Our target is a YlbF family regulator from Thermoanaerobacteraceae. The site is a helical surface where methionines, phenylalanines and leucines form a hydrophobic patch, bordered by charged and polar side chains.

Here is the target sequence: MSLVLAKALELGAALSKCEELREVREAERAMLEDPAARALIEEFQNCRQELEWARLQGMEPTAEQEEAFRSVRERMNANPHIIRFLEVQERFEKVLQQVNQIISHALYGGCGGGCAGCSGCEE

And here is our starting point, an 87-residue minibinder: SLDEEFLEALEKQREVAEELREILEENPDSEEAREAFRAAQSVYIAFEFAYYLVAPDMTEEELRELLERLRNRLENHRRILEEIKSQ

Predicted starting complex, target first:
Amino acid sequence: MSLVLAKALELGAALSKCEELREVREAERAMLEDPAARALIEEFQNCRQELEWARLQGMEPTAEQEEAFRSVRERMNANPHIIRFLEVQERFEKVLQQVNQIISHALYGGCGGGCAGCSGCEE
Amino acid sequence: SLDEEFLEALEKQREVAEELREILEENPDSEEAREAFRAAQSVYIAFEFAYYLVAPDMTEEELRELLERLRNRLENHRRILEEIKSQ
Repeated sequence: MSLVLAKALELGAALSKCEELREVREAERAMLEDPAARALIEEFQNCRQELEWARLQGMEPTAEQEEAFRSVRERMNANPHIIRFLEVQERFEKVLQQVNQIISHALYGGCGGGCAGCSGCEE
Repeated sequence: SLDEEFLEALEKQREVAEELREILEENPDSEEAREAFRAAQSVYIAFEFAYYLVAPDMTEEELRELLERLRNRLENHRRILEEIKSQ
């Protein structure tokens, strides 16, 4: 195994065990175990599907459908479990971006972007 | 359009998660399938929420960056799905 591949395996192991990913999994569990958050997510997805179906049929959503979607969106943005999940996801994405920036800097001397751009590692 | 591209990528992510769920249902003891499904579903949910809850306030550049992240995650999950299917 090459040195590069050995280090890549170590990086993957560190990412899989990092605090930011643990927080994502914990926040997701808390959100999906909370009956209020689950109900909001289900309502949100139903409302979203109704709006998308209208668009695919070339129709305008009804005022009732638009109000229902606006209402559920507002309530989701007020739910602490849903907001927490979004916040920890953003923090983990920033870790992935930072890892990609370190790799890109080593290969290209900073900002410049290669053919693949700033790709992150995923589990 | 950028919105059309994002929604297309989001639908593809949902489809990958659904295929992984089906594999897990047929192989409930597979830790590999379980972890792959959990990860793919988590990504789908996160990007769905980001688009519908946050994107209305995003600039075009921010939405393009979000799409690039989704596409990278989708590509990785597709590779994992194909690897599991080849076993």

All the structures are computed, and each change in binding reflects a prediction about the interface rather than a measurement. The binder meets the site with its second and third helices. We build each mutant on the best design so far, which we call the incumbent.

We begin with Arg69→Gln in the binder's third helix, where the arginine only grazes the target's Glu93 and Gln97. Introducing this edit raises the predicted affinity, and the mutant becomes the incumbent. The glutamine rests against Glu93, so a shorter, neutral side chain may fit this polar edge more comfortably.

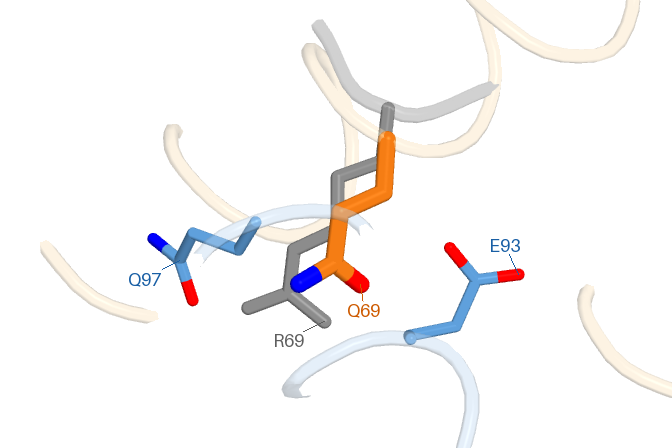
Arg69→Gln, with the old side chain in gray, the new one in orange, and target residues Glu93 and Gln97 in blue. Here and below, any dashes link polar atoms that lie close in one sampled model; a bond that most other predictions lack is treated as absent in the text.

Now take Gln41→Arg, Phe49→Met and Ala50→Thr in the second helix. Gln41 has no lasting contact, Ala50 brushes the target's Leu86, and Phe49 sits among the target's Met31, Ile41, Phe44, Met76, Phe85 and Leu86. Binding is expected to increase, so we carry all three forward. Arg41 forms a salt bridge with target Glu28, Met49 trades Ile41 and Phe44 for target Ile82, and Thr50 stays peripheral. The new charge pair or methionine's flexibility could be responsible, but we cannot separate them.

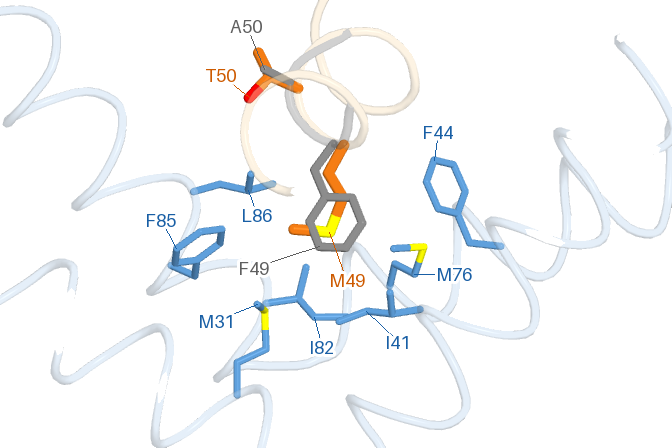
Phe49→Met and Ala50→Thr amid target residues including Met31, Met76, Ile82, Phe85 and Leu86.

The next mutant pairs Tyr52→Asp with Arg73→Trp. The binder's Tyr52 lies against target Phe44, Arg48 and Phe69, while its third-helix Arg73 bridges to target Glu93 and touches Leu96. With these edits, the binder is expected to bind far less tightly. Asp52 retains only Phe69, and Trp73 reaches target Phe92 but reduces the salt bridge to a hydrogen bond. Placing a carboxylate beside aromatic rings may be costly, as may losing the charge pair.

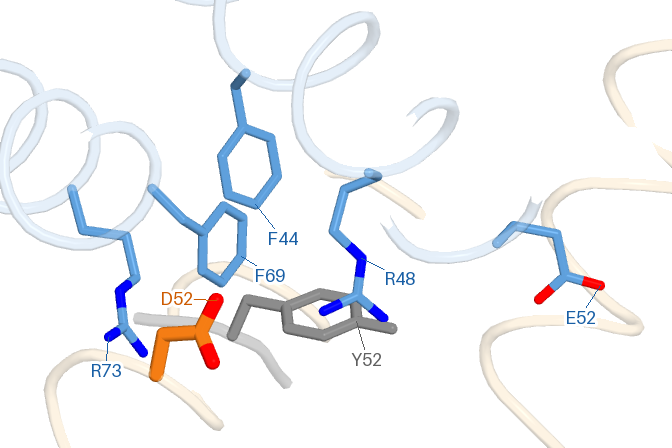
Tyr52→Asp beside the target's Phe44, Arg48, Glu52, Phe69 and Arg73.

Consider Glu48→Gln. This second-helix glutamate leans on the target's Phe44, hydrogen-bonds to its Gln45 and forms a salt bridge with its Arg48. When the edit is modeled, the complex is about as stable as before, and the incumbent stays. Glutamine keeps Phe44 and Gln45, while both it and binder Tyr44 let go of Arg48. The charge itself appears dispensable.

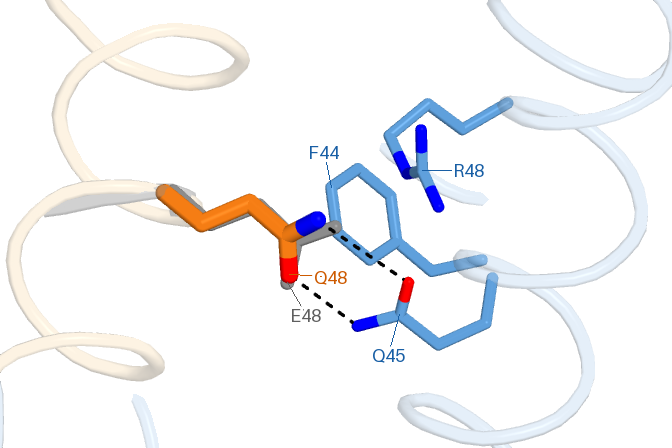
Glu48→Gln with the target's Phe44, Gln45 and Arg48.

Now we combine Tyr44→Asp, Glu48→Tyr and Glu61→Trp. Tyr44 hydrogen-bonds to target Arg48, Glu48 has the three partners we just met, and Glu61, in the third helix, has none. Next to the incumbent, this mutant is predicted to bind much worse. Asp44 gains a salt bridge to Arg48, Tyr48 keeps its neighbors but loses its polar bonds, and Trp61 finds no partner. Perhaps the ring is a poor substitute at position 48, though the other edits may contribute.

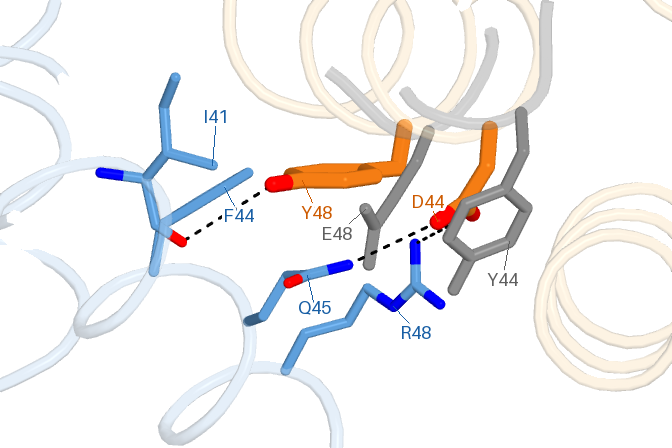
Glu48→Tyr and Tyr44→Asp near the target's Ile41, Phe44, Gln45 and Arg48.

What about Glu61→Ile alone, replacing that same unengaged glutamate? Predicted affinity is essentially unaltered, and we keep the incumbent. Isoleucine makes no lasting contact either, which suggests that this position lies outside the working interface.

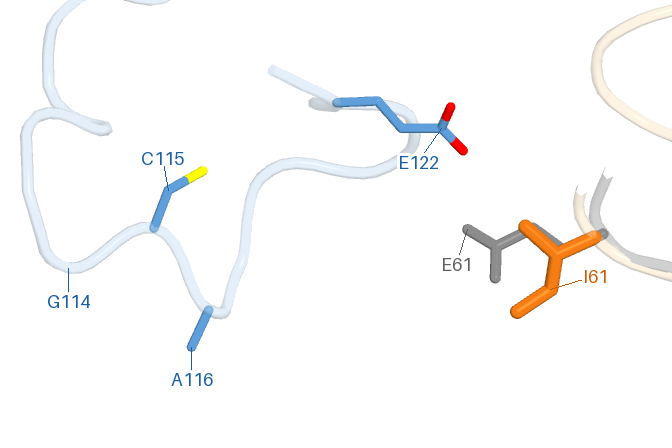
Glu61→Ile, shown with the target's Gly114, Cys115, Ala116 and Glu122.

Along the second helix, we try Glu35→Asp, Ile45→Val and Glu48→Ala. Glu35 skims target Arg25, Ile45 skims target Met31 and Phe85, and Glu48 holds target Phe44, Gln45 and Arg48. Introducing these edits sharply lowers the computed affinity. Asp35 and Val45 lose touch with the target, and Ala48 scarcely reaches Phe44. Stripping position 48 removes the most substantial contacts and is a plausible cause, but all three side chains shrink together.

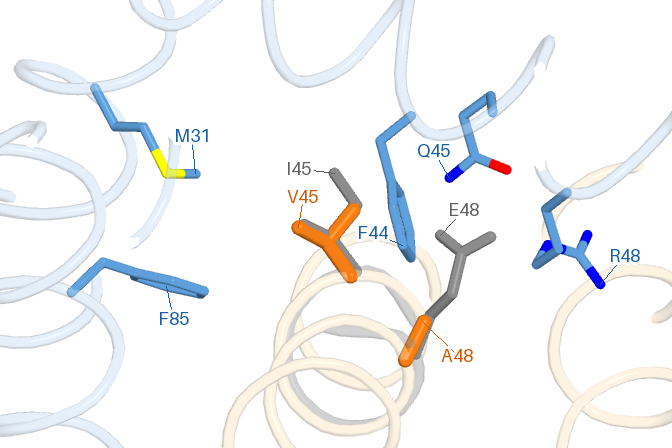
Glu48→Ala and Ile45→Val with the target's Met31, Phe44, Gln45, Arg48 and Phe85.

Next comes Gln69→Arg, restoring the starting residue. In the incumbent, the glutamine touches target Glu93 and hydrogen-bonds to target Gln97. Binding is expected to decrease. The arginine gives up both partners for a salt bridge with target Glu90, and binder Met49 slips off target Ile82. Glutamine has now come out ahead in two backgrounds, probably because it fits better beside Glu93.

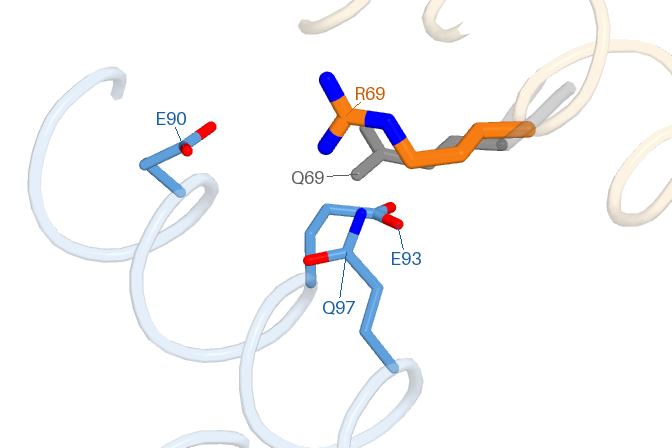
Gln69→Arg near the target's Glu90, Glu93 and Gln97.

Glu35→Asn removes a charge from a binder residue in glancing contact with target Arg25. With this edit, the binder is expected to bind about as tightly, so the incumbent stands. Asparagine has no steady partner, and we can infer that the original contact contributes little.

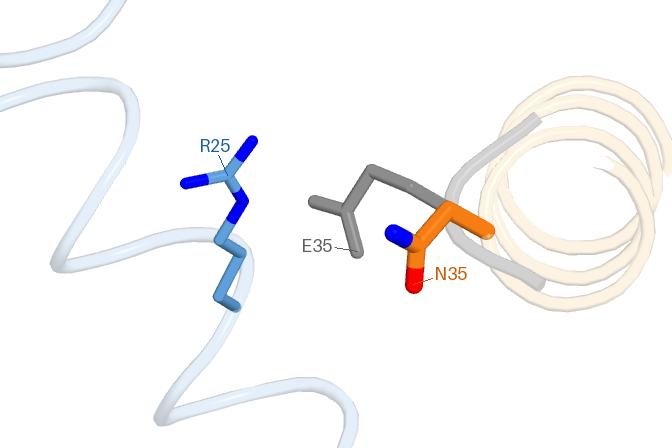
Glu35→Asn and the target's Arg25.

Another mutant brings together Arg38→Glu, Met49→Leu and Gln69→Arg. Arg38 lightly touches target Glu28, Met49 occupies the hydrophobic patch, and Gln69 meets target Glu93 and Gln97. In the model, the complex is strongly destabilized. Glu38 makes no contact and Arg69 only faint ones, while Leu49 gains target Phe44 but loses Met31, Met76 and Ile82. We know that Arg69 alone is unfavorable here; the shorter reach of branched leucine may add to the penalty.

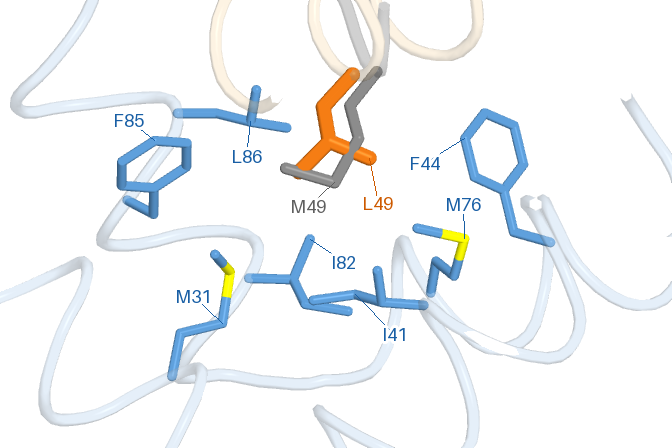
Met49→Leu among the target's Met31, Ile41, Phe44, Met76, Ile82, Phe85 and Leu86.

Farther along the second helix is Leu53→Arg. The leucine nestles against the target's Arg73 and Met76. Compared with the incumbent, this mutant is predicted to bind worse. The new arginine leaves both, hydrogen-bonding to target Asn77 and touching target Leu86. It likely sacrifices useful nonpolar packing, and its charge may be unwelcome near the target's own arginine.

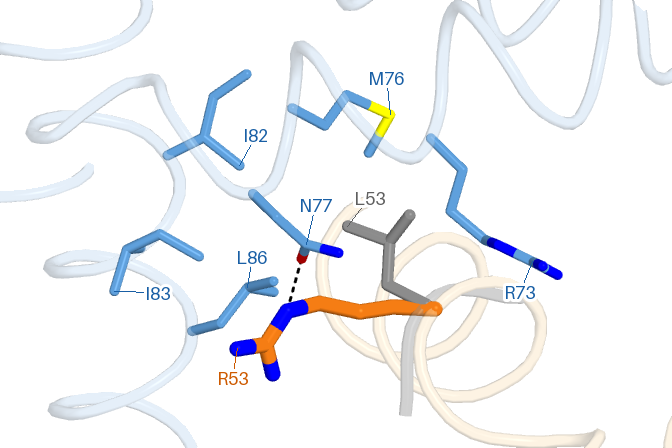
Leu53→Arg with target residues including Arg73, Met76, Asn77 and Leu86.

In the same helix, take Ile45→Leu with Pro56→Glu. Ile45 only just reaches target Met31 and Phe85, and Pro56 has no steady partner. Predicted affinity improves, making this mutant the incumbent. Leu45 settles against Phe85, Glu56 forms a salt bridge with target Arg73, and binder Glu65 picks up a hydrogen bond to target Gln97. Better packing, the charge pair and removing a proline from a helix could each help.

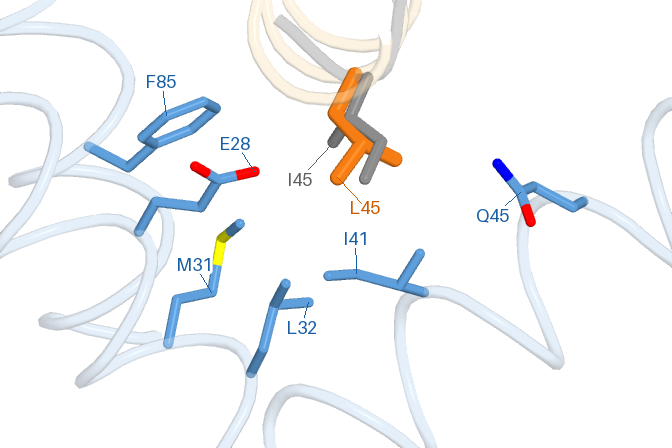
Ile45→Leu with target residues including Met31, Leu32, Ile41 and Phe85.

We turn to Arg38→Leu, Tyr52→Gly and Ala55→Met. Arg38 grazes target Glu28, Ala55 is unengaged, and Tyr52 contacts target Phe44, Phe69 and Arg48, hydrogen-bonding to the last. Introducing all three leaves the predicted affinity about level, and none is kept. Gly52 and Met55 make only slight contacts, but Leu38 meets target Arg25, and binder Leu7, Arg41 and Ser42 gain partners. Those gains might offset the missing ring, or the ring may matter less than it appears to.

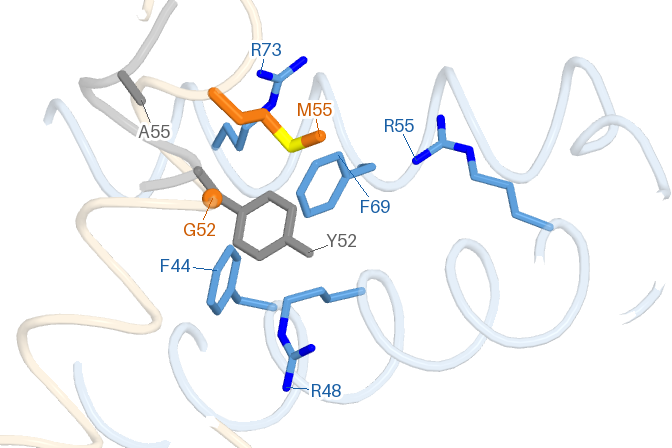
Tyr52→Gly and Ala55→Met near the target's Phe44, Arg48, Arg55, Phe69 and Arg73.

Now consider Ser42→Arg, Thr50→Trp and Glu65→Gln. Ser42 brushes target Val24, Glu28, Phe85 and Gln89, Thr50 brushes target Leu86, and Glu65 hydrogen-bonds to target Gln97. Binding is expected to stay roughly level with the incumbent, which we retain. Arg42 presses on Val24 and Phe85 and bridges to Glu28, while Trp50 spreads over target Leu86, Gln89, Glu90 and Glu93. However, Arg42 approaches the like-charged target Arg25, and the third helix loses contacts with Glu93 and Gln97, so gains and losses may cancel.

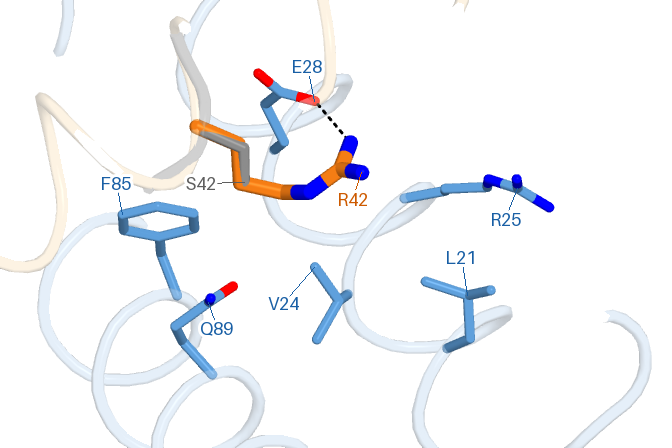
Ser42→Arg among the target's Leu21, Val24, Arg25, Glu28, Phe85 and Gln89.

Here are Arg38→Leu and Tyr52→Gly without the edit at 55, again replacing a faint contact with target Glu28 and a well-packed ring. The binder is expected to bind about as tightly as the incumbent, which remains in place. Leu38 again meets target Arg25, and the backbone of Gly52 hydrogen-bonds to target Arg73. Apparently Met55 is not needed to make up for the tyrosine.

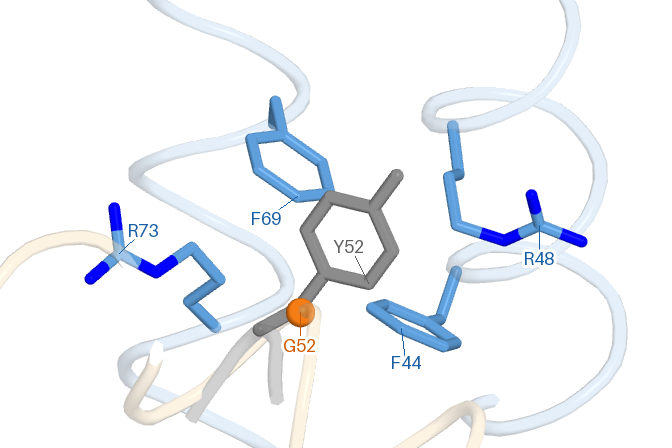
Tyr52→Gly with the target's Phe44, Arg48, Phe69 and Arg73.

Next we pair Ala46→Leu with Thr50→Ile, midway along the second helix. Ala46 sits against target Phe85 and Gln89, and Thr50 hardly reaches target Leu86. When these edits are modeled, the complex is destabilized. Neither larger residue finds a new partner. Despite gains at binder Ser42 and Leu45, binder Phe47 and Arg73 lose their packing against target Glu93, and binder Glu65 loses its hydrogen bond. Extra bulk at 46 may shift the binder, though Ile50 could share the blame.

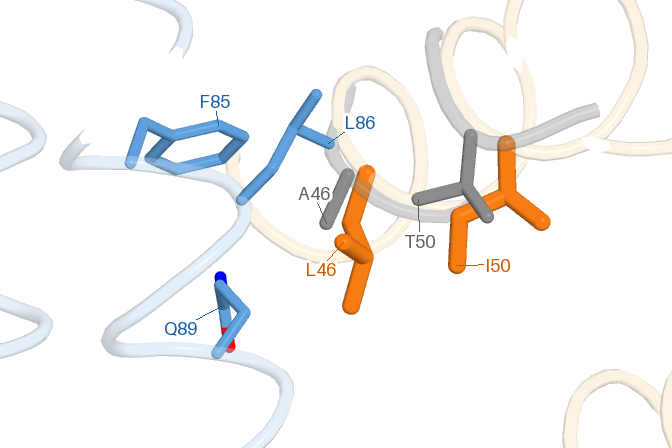
Ala46→Leu and Thr50→Ile beside the target's Phe85, Leu86 and Gln89.

And Tyr52→Gly by itself, taking the ring away from target Phe44, Arg48 and Phe69? Next to the incumbent, this mutant is predicted to bind about equally well, and we keep the tyrosine. The glycine backbone again hydrogen-bonds to target Arg73, while binder Leu45 and Met49 gain target Leu32 and Phe44, respectively. So Leu38 is not required for this tolerance, which may come from local repacking.

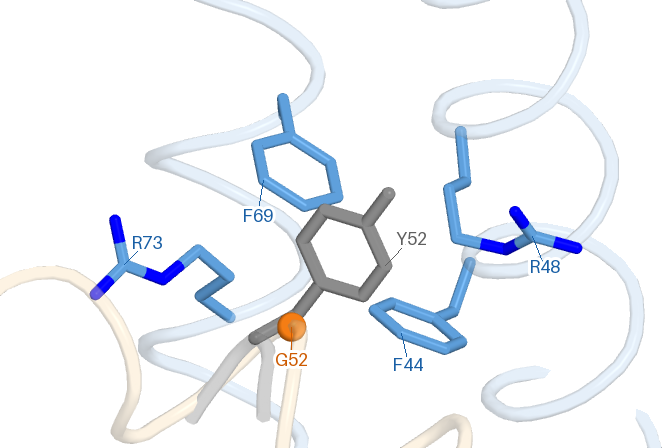
The single edit Tyr52→Gly, shown with target Phe44, Arg48, Phe69 and Arg73.

The best design therefore carries Gln41→Arg, Ile45→Leu, Phe49→Met, Ala50→Thr, Pro56→Glu and Arg69→Gln. It is predicted to bind far better than the start, with a confidently modeled interface.

Its sequence is: SLDEEFLEALEKQREVAEELREILEENPDSEEAREAFRAARSVYLAFEMTYYLVAEDMTEEELRELLEQLRNRLENHRRILEEIKSQ

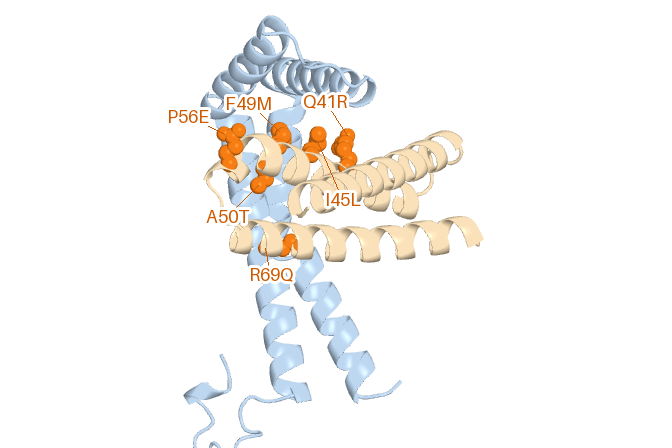
The whole final complex, with the target in pale blue, the binder in pale orange, and side chains that differ from the start as orange spheres.

So what does this target want? The predictions favor a nonpolar center on the binder's second helix: leucine at 45 and a small alanine at 46 against target Phe85, a flexible methionine at 49 in the hydrophobic patch, and leucine at 53 against target Met76. Around it, they favor glutamate or glutamine at binder position 48 to reach target Gln45, and glutamine at 69 beside target Glu93. Complementary charges line the rim, with binder Arg41, Glu56 and Arg73 facing target Glu28, Arg73 and Glu93, respectively. Of these preferences, only those at 48, 53 and 69 rest on single edits.

The predictions tolerate the single substitutions at binder positions 35 and 61, and even glycine at 52. They argue against arginine at 53 or 69 and, more tentatively because the edits come in groups, against bulk at 46, alanine or tyrosine at 48, leucine at 49, aspartate at 52 and tryptophan at 73. Above all, they favor judging each new contact alongside whatever it displaces.